An antibody Fv against a bacterial anti-sigma factor antagonist

The target was a bacterial anti-sigma factor antagonist, with this sequence: MFQEFSVVDNEVQVTLTGSIYVEEATAIRAKLIEYIDQGFRRFVITMQNVDYIDSSGLGVLVAVQKRAVQNGGGVAIKGIQGIVKELFELTRLNKVFEIL

The site was a largely helical surface with adjoining loops, and the binder was an antibody Fv that began as: VH: QVQLVQSGAEVKKPGSSVKVSCKASGGTKRLLEVSWVRQAPGQGLEWMGWINTYSGRTNYAQKFQGRVIITADESSNTAYMELNSLKSEDTAVYYCAKLEIILDEEELDLIFGLGGIWGQGTMVTVSS VL: DIVLTQTPLSLPVSLGDQASISCRSSQSLVDEDGNTLLHWYLQKPGQSPKLLIYKASNRYSGVPDRFSGSGSGTDFTLKISRVEAEDLGVYFCSQSLEYSRHTFGAGTKLELK

Here is the predicted structure of the unmutated complex.
């Protein structure tokens, strides 16, 4: 699992690669909450190279979206495909996030 | 609509093992995350364990740790539960249940539970 | 494992009665975000459980307003203000606090006197 974080124009840019299970989801949550606590509220999460995400990972994305929206921002998801796209559609998460 | 179809009833001797199958059918639904739950005659529901059918990762209830093996074949959309060293107390109906993921759009909450899609149950009787 | 203890195990009623079912958890069901992850299900004979109440007090879509849930932390109650015939069956509380380790109460059978 690979995670890369950067900031461009007060927007947190996140690139995730590989599969997201509970261990990865926990680490991603911890890092994104750090940015939220620093006052960031706009996030773009690139998932083009994410092969799988389990329900714990989906829960983390929604929790971060909730916090970002509360601060007047939001989370955009970029590049979902394959089974990850199916999971977003089945759970209606494609209606929750801005999909790029 | 996806359905979960389980293997048929079994009668087993104490000390033996049983392996119950659970296959998703109808539509192109993937199993994804599945739990096994049993119900002894006249008793409530008892959660046994869970599997992510994509990765093969498992978690087991403490009571069953060391006796239960949950596996999956993603290509056939089938999960399996094997219970070893059977005792008479293991006489029960065994269910598979697909994880239900519920989105609360107003509160932006994602809720996980068991209650949407269950197999028909497999009666396992353990007697000498 | 988180243990959920329901009382009573059997609740005989007449139609139109109020009914009250208790669920007690061995530990707090409040997550890091302040959500209380206790849910209520009804299982009718020959059917899978159906969600009634999520997060202790929220009615699921299509659930009549005669169903209400309350409680937080470790003590929870499901109430039915006027029992109807379609409400008969077994009620379960369930927790989702621990990812991949869901547990149930033993159930409460709501049945006619």
């Amino acid at each position: 699992m690979f995670q890369e974080f950067s900031v461009v124009d007060n927007e947190v840019q996140v690139t995730l690669t590989g599969s997201i299970y509970v261990e990865e989801a926990t680490a991603i949550r911890a890092k994104l909450i750090e940015y939220i606590d620093q006052g960031f509220r706009r996030f773009v999460i690139t998932m083009q190279n994410v092969d799988y995400i389990d329900s714990s990972g989906l829960g983390v994305l929604v929790a971060v979206q909730k916090r970002a929206v509360q601060n007047g921002g939001g989370v955009a998801i970029k590049g979902i495909q394959g089974i990850v796209k199916e999971l977003f559609e089945l759970t209606r998460l494609n209606k929750v996030f801005e999909i790029l | 609509q996806v359905q979960l179809v389980q293997s048929g009833a079994e009668v087993k001797k104490p000390g033996s093992s049983v392996k119950v199958s659970c296959k998703a059918s109808g539509g192109t639904k993937r199993l994804l995350e599945v739990s096994w739950v049993r119900q002894a005659p006249g008793q409530g529901l008892e959660w046994m364990g869970w599997i992510n059918t994509y990765s093969g990762r498992t978690n087991y209830a403490q009571k069953f740790q060391g006796r239960v093996i949950i596996t999956a074949d993603e290509s056939s959309n089938t999960a399996y539960m094997e219970l070893n060293s059977l005792k008479s107390e293991d006489t029960a109906v065994y269910y598979c249940a697909k994880l239900e993921i519920i989105l609360d759009e107003e509160e932006l909450d994602l809720i996980f539970g068991l209650g949407g899609i269950w197999g028909q149950g497999t009666m396992v009787t353990v007697s000498s | 494992d988180i243990v959920l203890t329901q009382t009573p195990l059997s609740l005989p009623v007449s139609l139109g009665d109020q009914a009250s079912i208790s669920c007690r958890s061995s530990q707090s069901l409040v997550d890091e975000d302040g959500n209380t992850l206790l849910h209520w299900y009804l299982q009718k004979p020959g059917q899978s459980p159906k969600l009634l109440i999520y997060k202790a007090s929220n009615r699921y879509s299509g659930v009549p307003d005669r169903f209400s849930g309350s409680g937080s932390g470790t003590d929870f109650t499901l109430k039915i203000s006027r029992v109807e015939a379609e409400d008969l069956g077994v009620y379960f509380c369930s927790q989702s606090l621990e990812y991949s380790r869901h547990t149930f109460g033993a159930g409460t059978k709501l049945e006619l006197k």

All structures and changes in binding described here were predicted computationally, not measured. Numbering is sequential along each chain. Binder residues are marked VH or VL, and unmarked residues are the target's.

At the start, the long third loop of VH lay across Leu58, Val62, Val69, Leu93 and Val96, forming salt bridges with Lys66 and Arg92. The other VH loops reached Tyr21, Glu23, Tyr52 and the helix bearing Ile83, while VL met Val22 and Arg29. Both chains hydrogen-bonded to Ser55. Each variant was made from, and compared with, the best design so far, called the working design.

The first edit, VH Asp109→Thr, replaced a residue that formed a salt bridge with Lys66. Predicted binding improved, and the edit was kept. The threonine only grazed Val62, but VL Lys55 no longer sat close to the like-charged Lys66. Relief of that repulsion, or the lower cost of burying a neutral side chain, may have outweighed the lost bridge.

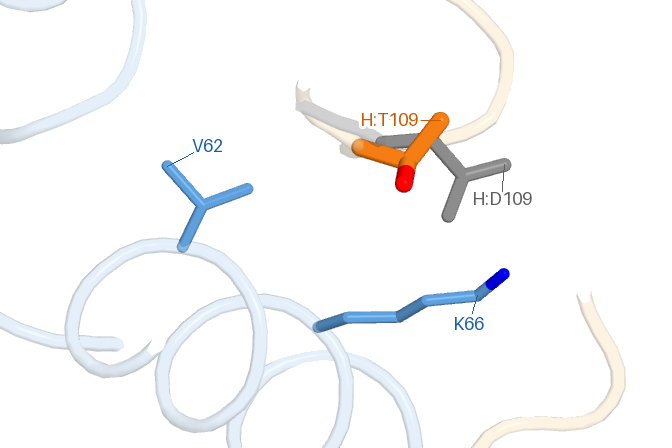
VH Asp109→Thr beside Val62 and Lys66, with the old side chain gray, the new one orange and target residues blue. In every panel, a dashed line is a polar contact in that particular model; the text goes by what most predictions agree on, which may be fewer bonds.

VH Leu99→Arg changed a residue in marginal contact with Ser55. The variant reduced predicted binding and was dropped. Arginine touched Ser55 just as lightly, while VL Tyr99 lost its contact with Val22 and its hydrogen bond to Asp54. The long, charged side chain probably disturbed its surroundings without finding a partner.

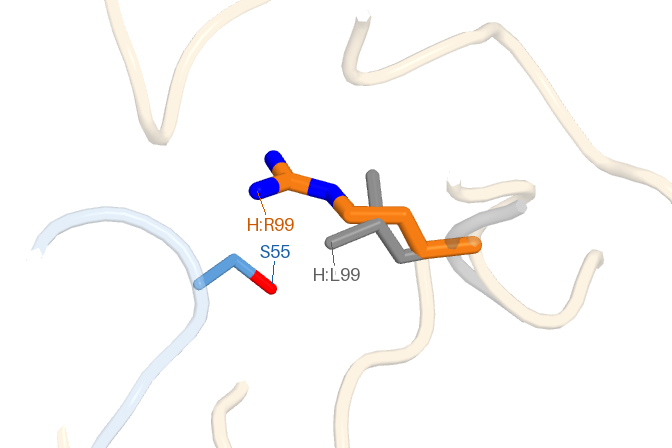
VH Leu99→Arg near Ser55.

Next came VH Arg30→Lys + VH Gly113→Val + VL Asn58→Ser. The arginine had rested on Ile83 and paired with Glu86, whereas the other two had no consistent target contact. Predicted binding improved, and all three edits entered the working design. Lysine merely brushed Glu86, and the valine and serine made no lasting contact. The contacts do not explain the gain, and no single edit can be credited.

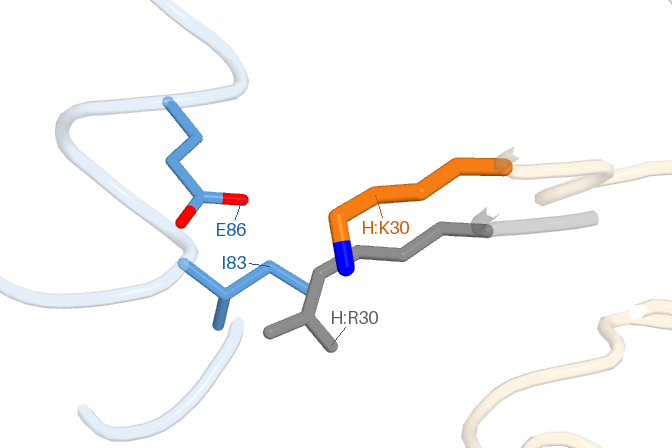
VH Arg30→Lys with Ile83 and Glu86.

VH Phe112→Leu removed a ring that lay against Ser55 and Gly59. This improved predicted binding and was carried forward. Leucine retained only the Ser55 contact, but VH Ile101 now reached Ser55 and VH Leu103 reached Val62. The smaller side chain seems to have let the loop settle more closely.

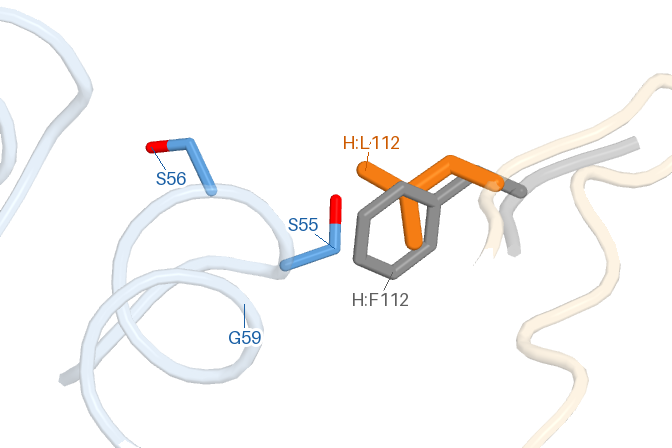
VH Phe112→Leu beside Ser55, Ser56 and Gly59.

VL Tyr99→Phe altered a residue that covered Val22, Ser55 and Ser56 and hydrogen-bonded to Ser55. Predicted binding was essentially unchanged, so tyrosine stayed. Phenylalanine preserved the packing without the hydrogen bond, suggesting that the hydroxyl added little.

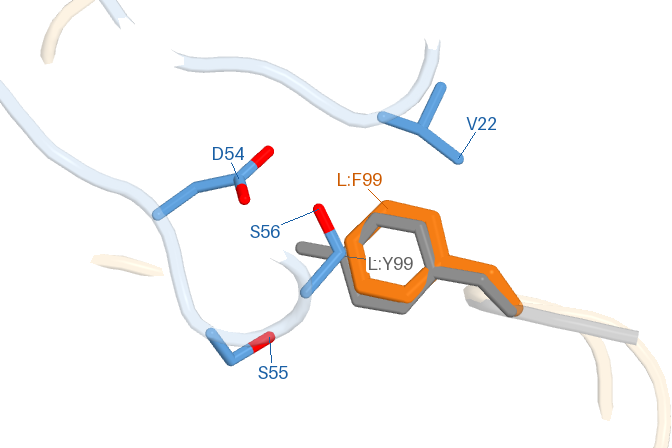
VL Tyr99→Phe among Val22, Asp54, Ser55 and Ser56.

VH Lys30→Asn replaced the lysine that brushed Glu86. It left predicted binding about the same and was not adopted. Asparagine had no steady contact with the target, so that faint interaction was probably dispensable.

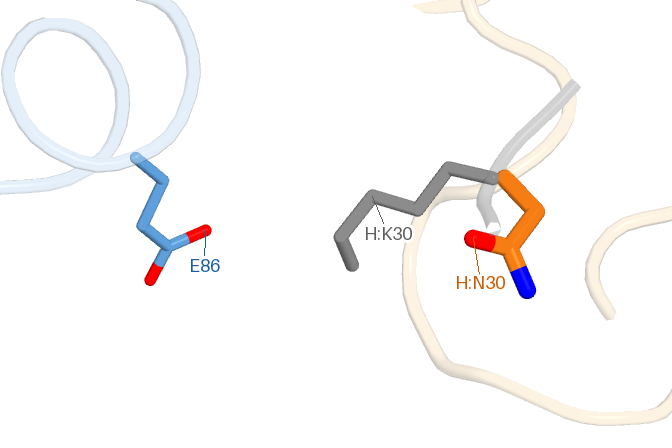
VH Lys30→Asn near Glu86.

Another variant combined VH Leu32→Lys + VH Arg57→Tyr + VH Leu108→Met. VH Leu32 had touched Leu87, VH Arg57 had lain against Tyr21 and paired with Glu23, and VH Leu108 had spanned Gln65, Lys66, Val69 and Val96. Predicted binding was sharply reduced, and the set was discarded. Lysine left Leu87 and only skimmed Tyr52, tyrosine kept neither of the arginine's contacts, and methionine missed Val96. VH Leu103 also lost Val62, and VH Glu33 came near the like-charged Asp54. Both a charge at a hydrophobic contact and the lost salt bridge could have hurt, but their effects cannot be separated.

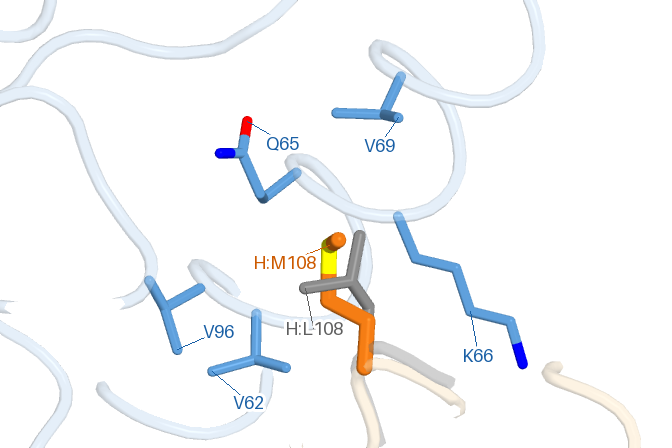
VH Leu108→Met with Val62, Gln65, Lys66, Val69 and Val96.

VH Leu103→Phe enlarged a side chain nestled among Val62, Arg92, Leu93 and Val96. The result was a large reduction in predicted binding, and leucine was retained. The ring kept the hydrophobic partners but lost Arg92, while VH Leu108 came away from Gln65 and Val96. It was probably too bulky to fit without displacing that neighbor.

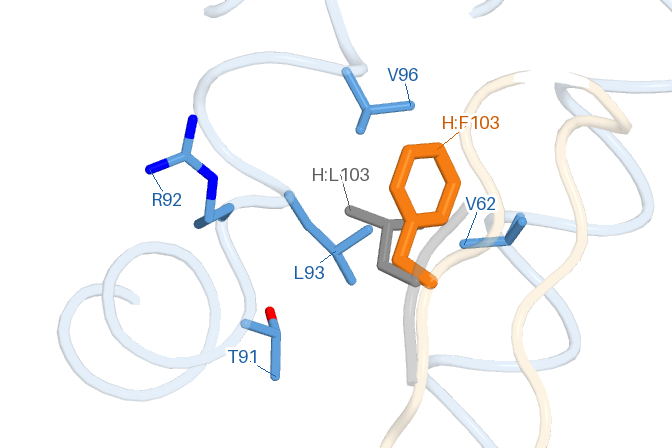
VH Leu103→Phe among Val62, Thr91, Arg92, Leu93 and Val96.

VH Leu103→Ser put a small polar residue into the same cluster. Predicted binding was reduced, and the working design stood. Serine hydrogen-bonded to the Thr91 backbone but gave up the leucine's packing. VH Leu108 also lost Val96, and VH Glu107 lost its backbone hydrogen bond to Lys66. The new bond apparently could not replace the buried hydrophobic surface.

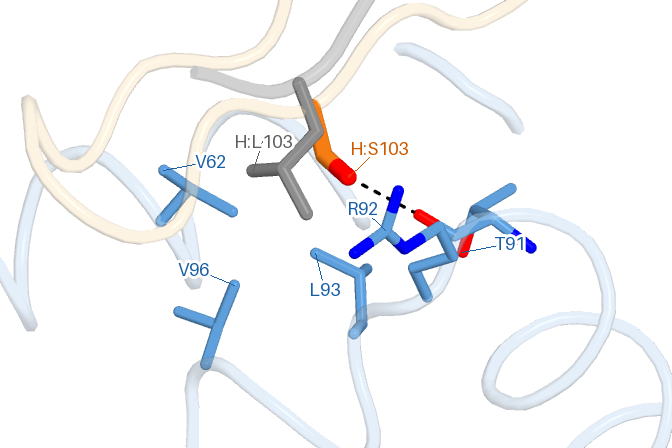
VH Leu103→Ser with Val62, Thr91, Arg92, Leu93 and Val96.

In VH Leu112→Pro + VL Glu32→Leu + VL Tyr60→Phe, the original leucine had touched Ser55, and the tyrosine had no stable target contact. The glutamate had held Arg29 through packing, a salt bridge and a backbone hydrogen bond. Together the edits reduced predicted binding and were set aside. Proline lost Ser55, VL Leu32 kept only the packing against Arg29, and VH Leu103 left Val62. Either an altered loop shape or the missing polar bonds might account for this.

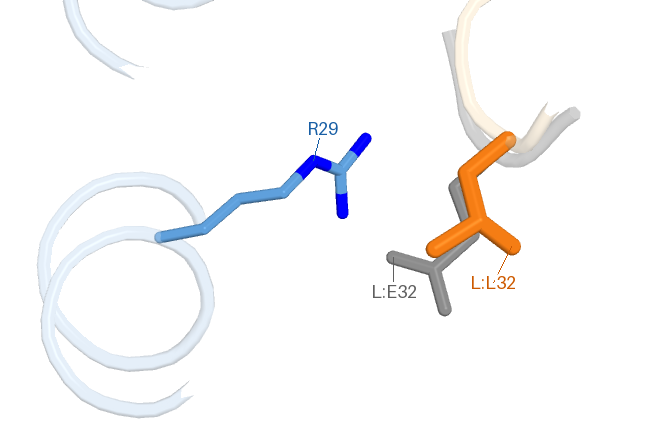
VL Glu32→Leu beside Arg29.

VH Lys30→Arg + VH Leu99→Pro + VH Leu112→Phe restored two starting residues and added a proline. The lysine had grazed Glu86, and both leucines had met Ser55, VH Leu99 only lightly. Predicted binding was reduced, so none was kept. Arginine regained Ile83 and its bridge to Glu86, phenylalanine touched Ser55, and proline made no steady contact. Meanwhile VH Ile101, VH Leu103 and VH Leu110 lost Ser55, Val62 and Gly59, respectively. Looser loop packing may have outweighed the recovered bridge.

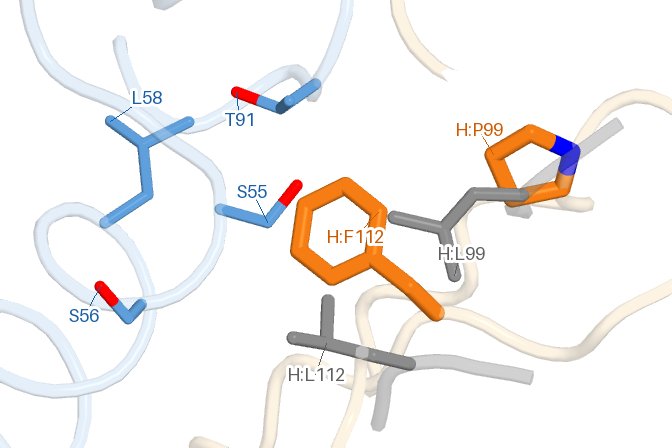
VH Leu112→Phe + VH Leu99→Pro with Ser55, Ser56, Leu58 and Thr91.

VL Glu32→Gln neutralized the glutamate paired with Arg29. There was no appreciable change in predicted binding, and glutamate remained. Glutamine still lay against Arg29 and hydrogen-bonded to it. A neutral polar partner seemed sufficient, perhaps because VL Asp33 also formed a salt bridge there.

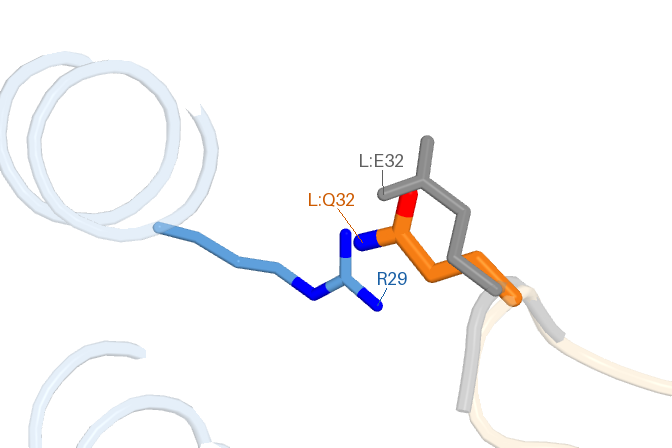
VL Glu32→Gln next to Arg29.

VH Leu32→Met + VH Leu103→Pro + VH Leu112→Pro replaced leucines that contacted, in turn, Leu87, the cluster around Leu93, and Ser55. This variant had reduced predicted binding and was dropped. Methionine kept Leu87 and VH Pro112 kept Ser55, but VH Pro103 only skimmed Thr91 and Arg92. VH Leu108 lost Val96, VH Leu110 lost Gly59, and VH Glu33 approached Asp54, although VH Lys30 gained a bridge to Glu86. Lost loop packing is a plausible cause, though no edit was isolated.

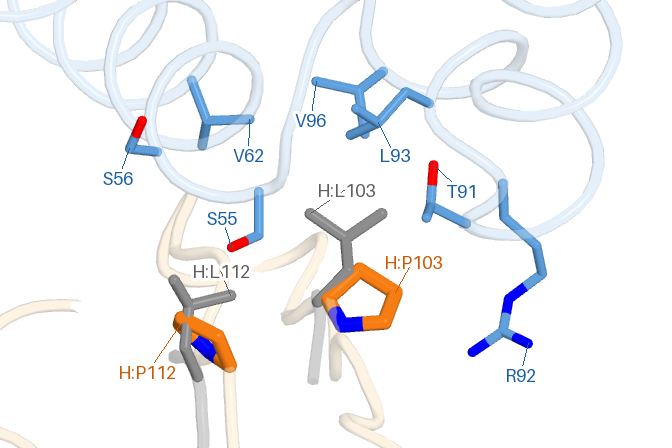
VH Leu103→Pro + VH Leu112→Pro with Ser55, Ser56, Val62, Thr91, Arg92, Leu93 and Val96.

VL Tyr99→Asn exchanged the ring over Val22, Ser55 and Ser56 for a short amide. Predicted binding was reduced, and tyrosine stayed. Asparagine scarcely reached Val22, and VH Glu33 again sat near Asp54. Since phenylalanine had been tolerated, the ring's packing was probably what mattered.

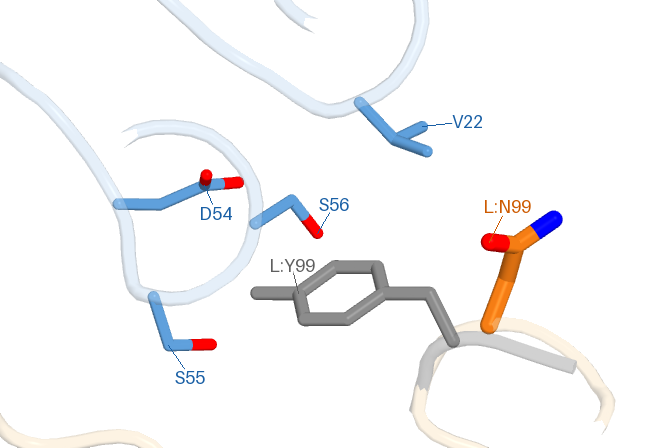
VL Tyr99→Asn among Val22, Asp54, Ser55 and Ser56.

VH Thr109→Ser + VH Leu112→Pro + VL Glu32→Leu changed the threonine that by now brushed Val62 and Lys66, the leucine on Ser55 and the glutamate holding Arg29. The combination reduced predicted binding and was not kept. Serine grazed only Val62, proline left the target, and VL Leu32 touched Arg29 without polar bonds. VH Leu103 lost Val62, and VL Tyr99 lost Ser55 altogether. Proline may have distorted the loop, but it was never tested alone.

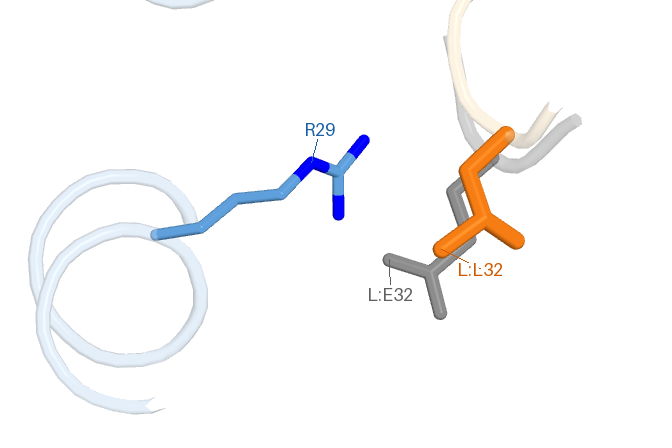
VL Glu32→Leu with Arg29.

The best design overall carried VH Arg30→Lys + VH Asp109→Thr + VH Phe112→Leu + VH Gly113→Val + VL Asn58→Ser. Its predicted binding was greatly improved over the start, and its interface was modelled with confidence. Its sequence was: VH: QVQLVQSGAEVKKPGSSVKVSCKASGGTKKLLEVSWVRQAPGQGLEWMGWINTYSGRTNYAQKFQGRVIITADESSNTAYMELNSLKSEDTAVYYCAKLEIILDEEELTLILVLGGIWGQGTMVTVSS VL: DIVLTQTPLSLPVSLGDQASISCRSSQSLVDEDGNTLLHWYLQKPGQSPKLLIYKASSRYSGVPDRFSGSGSGTDFTLKISRVEAEDLGVYFCSQSLEYSRHTFGAGTKLELK

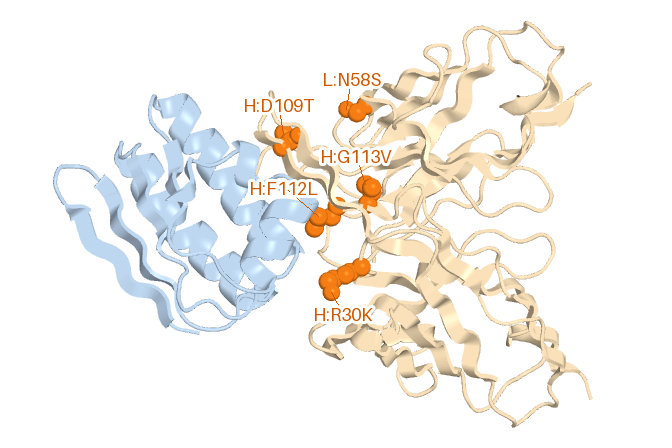
The final complex, with the target pale blue, the binder pale orange and side chains that differ from the start as orange spheres.

Against this target, the predictions favored medium-sized aliphatic side chains along the third VH loop. The clearest case was VH Leu103, among Val62, Arg92, Leu93 and Val96, with VH Ile101, VH Leu108 and VH Leu110 packed alongside. Leucine was preferred to phenylalanine at VH 112, and threonine to aspartate at VH 109. They also favored an aromatic ring at VL 99, while either glutamate or glutamine at VL 32 suited Arg29. VH Leu32 on Leu87 and VH Arg57 on Tyr21 and Glu23 looked worth preserving, though they were changed only in combinations. The hydrogen bonds from VH Glu33 to Ser55 and VH Asn52 to Tyr52 persisted but went untested.

The predictions disfavored a bulky ring or a small polar residue at VH 103, arginine at VH 99 and loss of the VL 99 ring. With less certainty, they also disfavored prolines in the third VH loop. Close packing of that loop appeared to count for more than salt bridges to Lys66 or Glu86.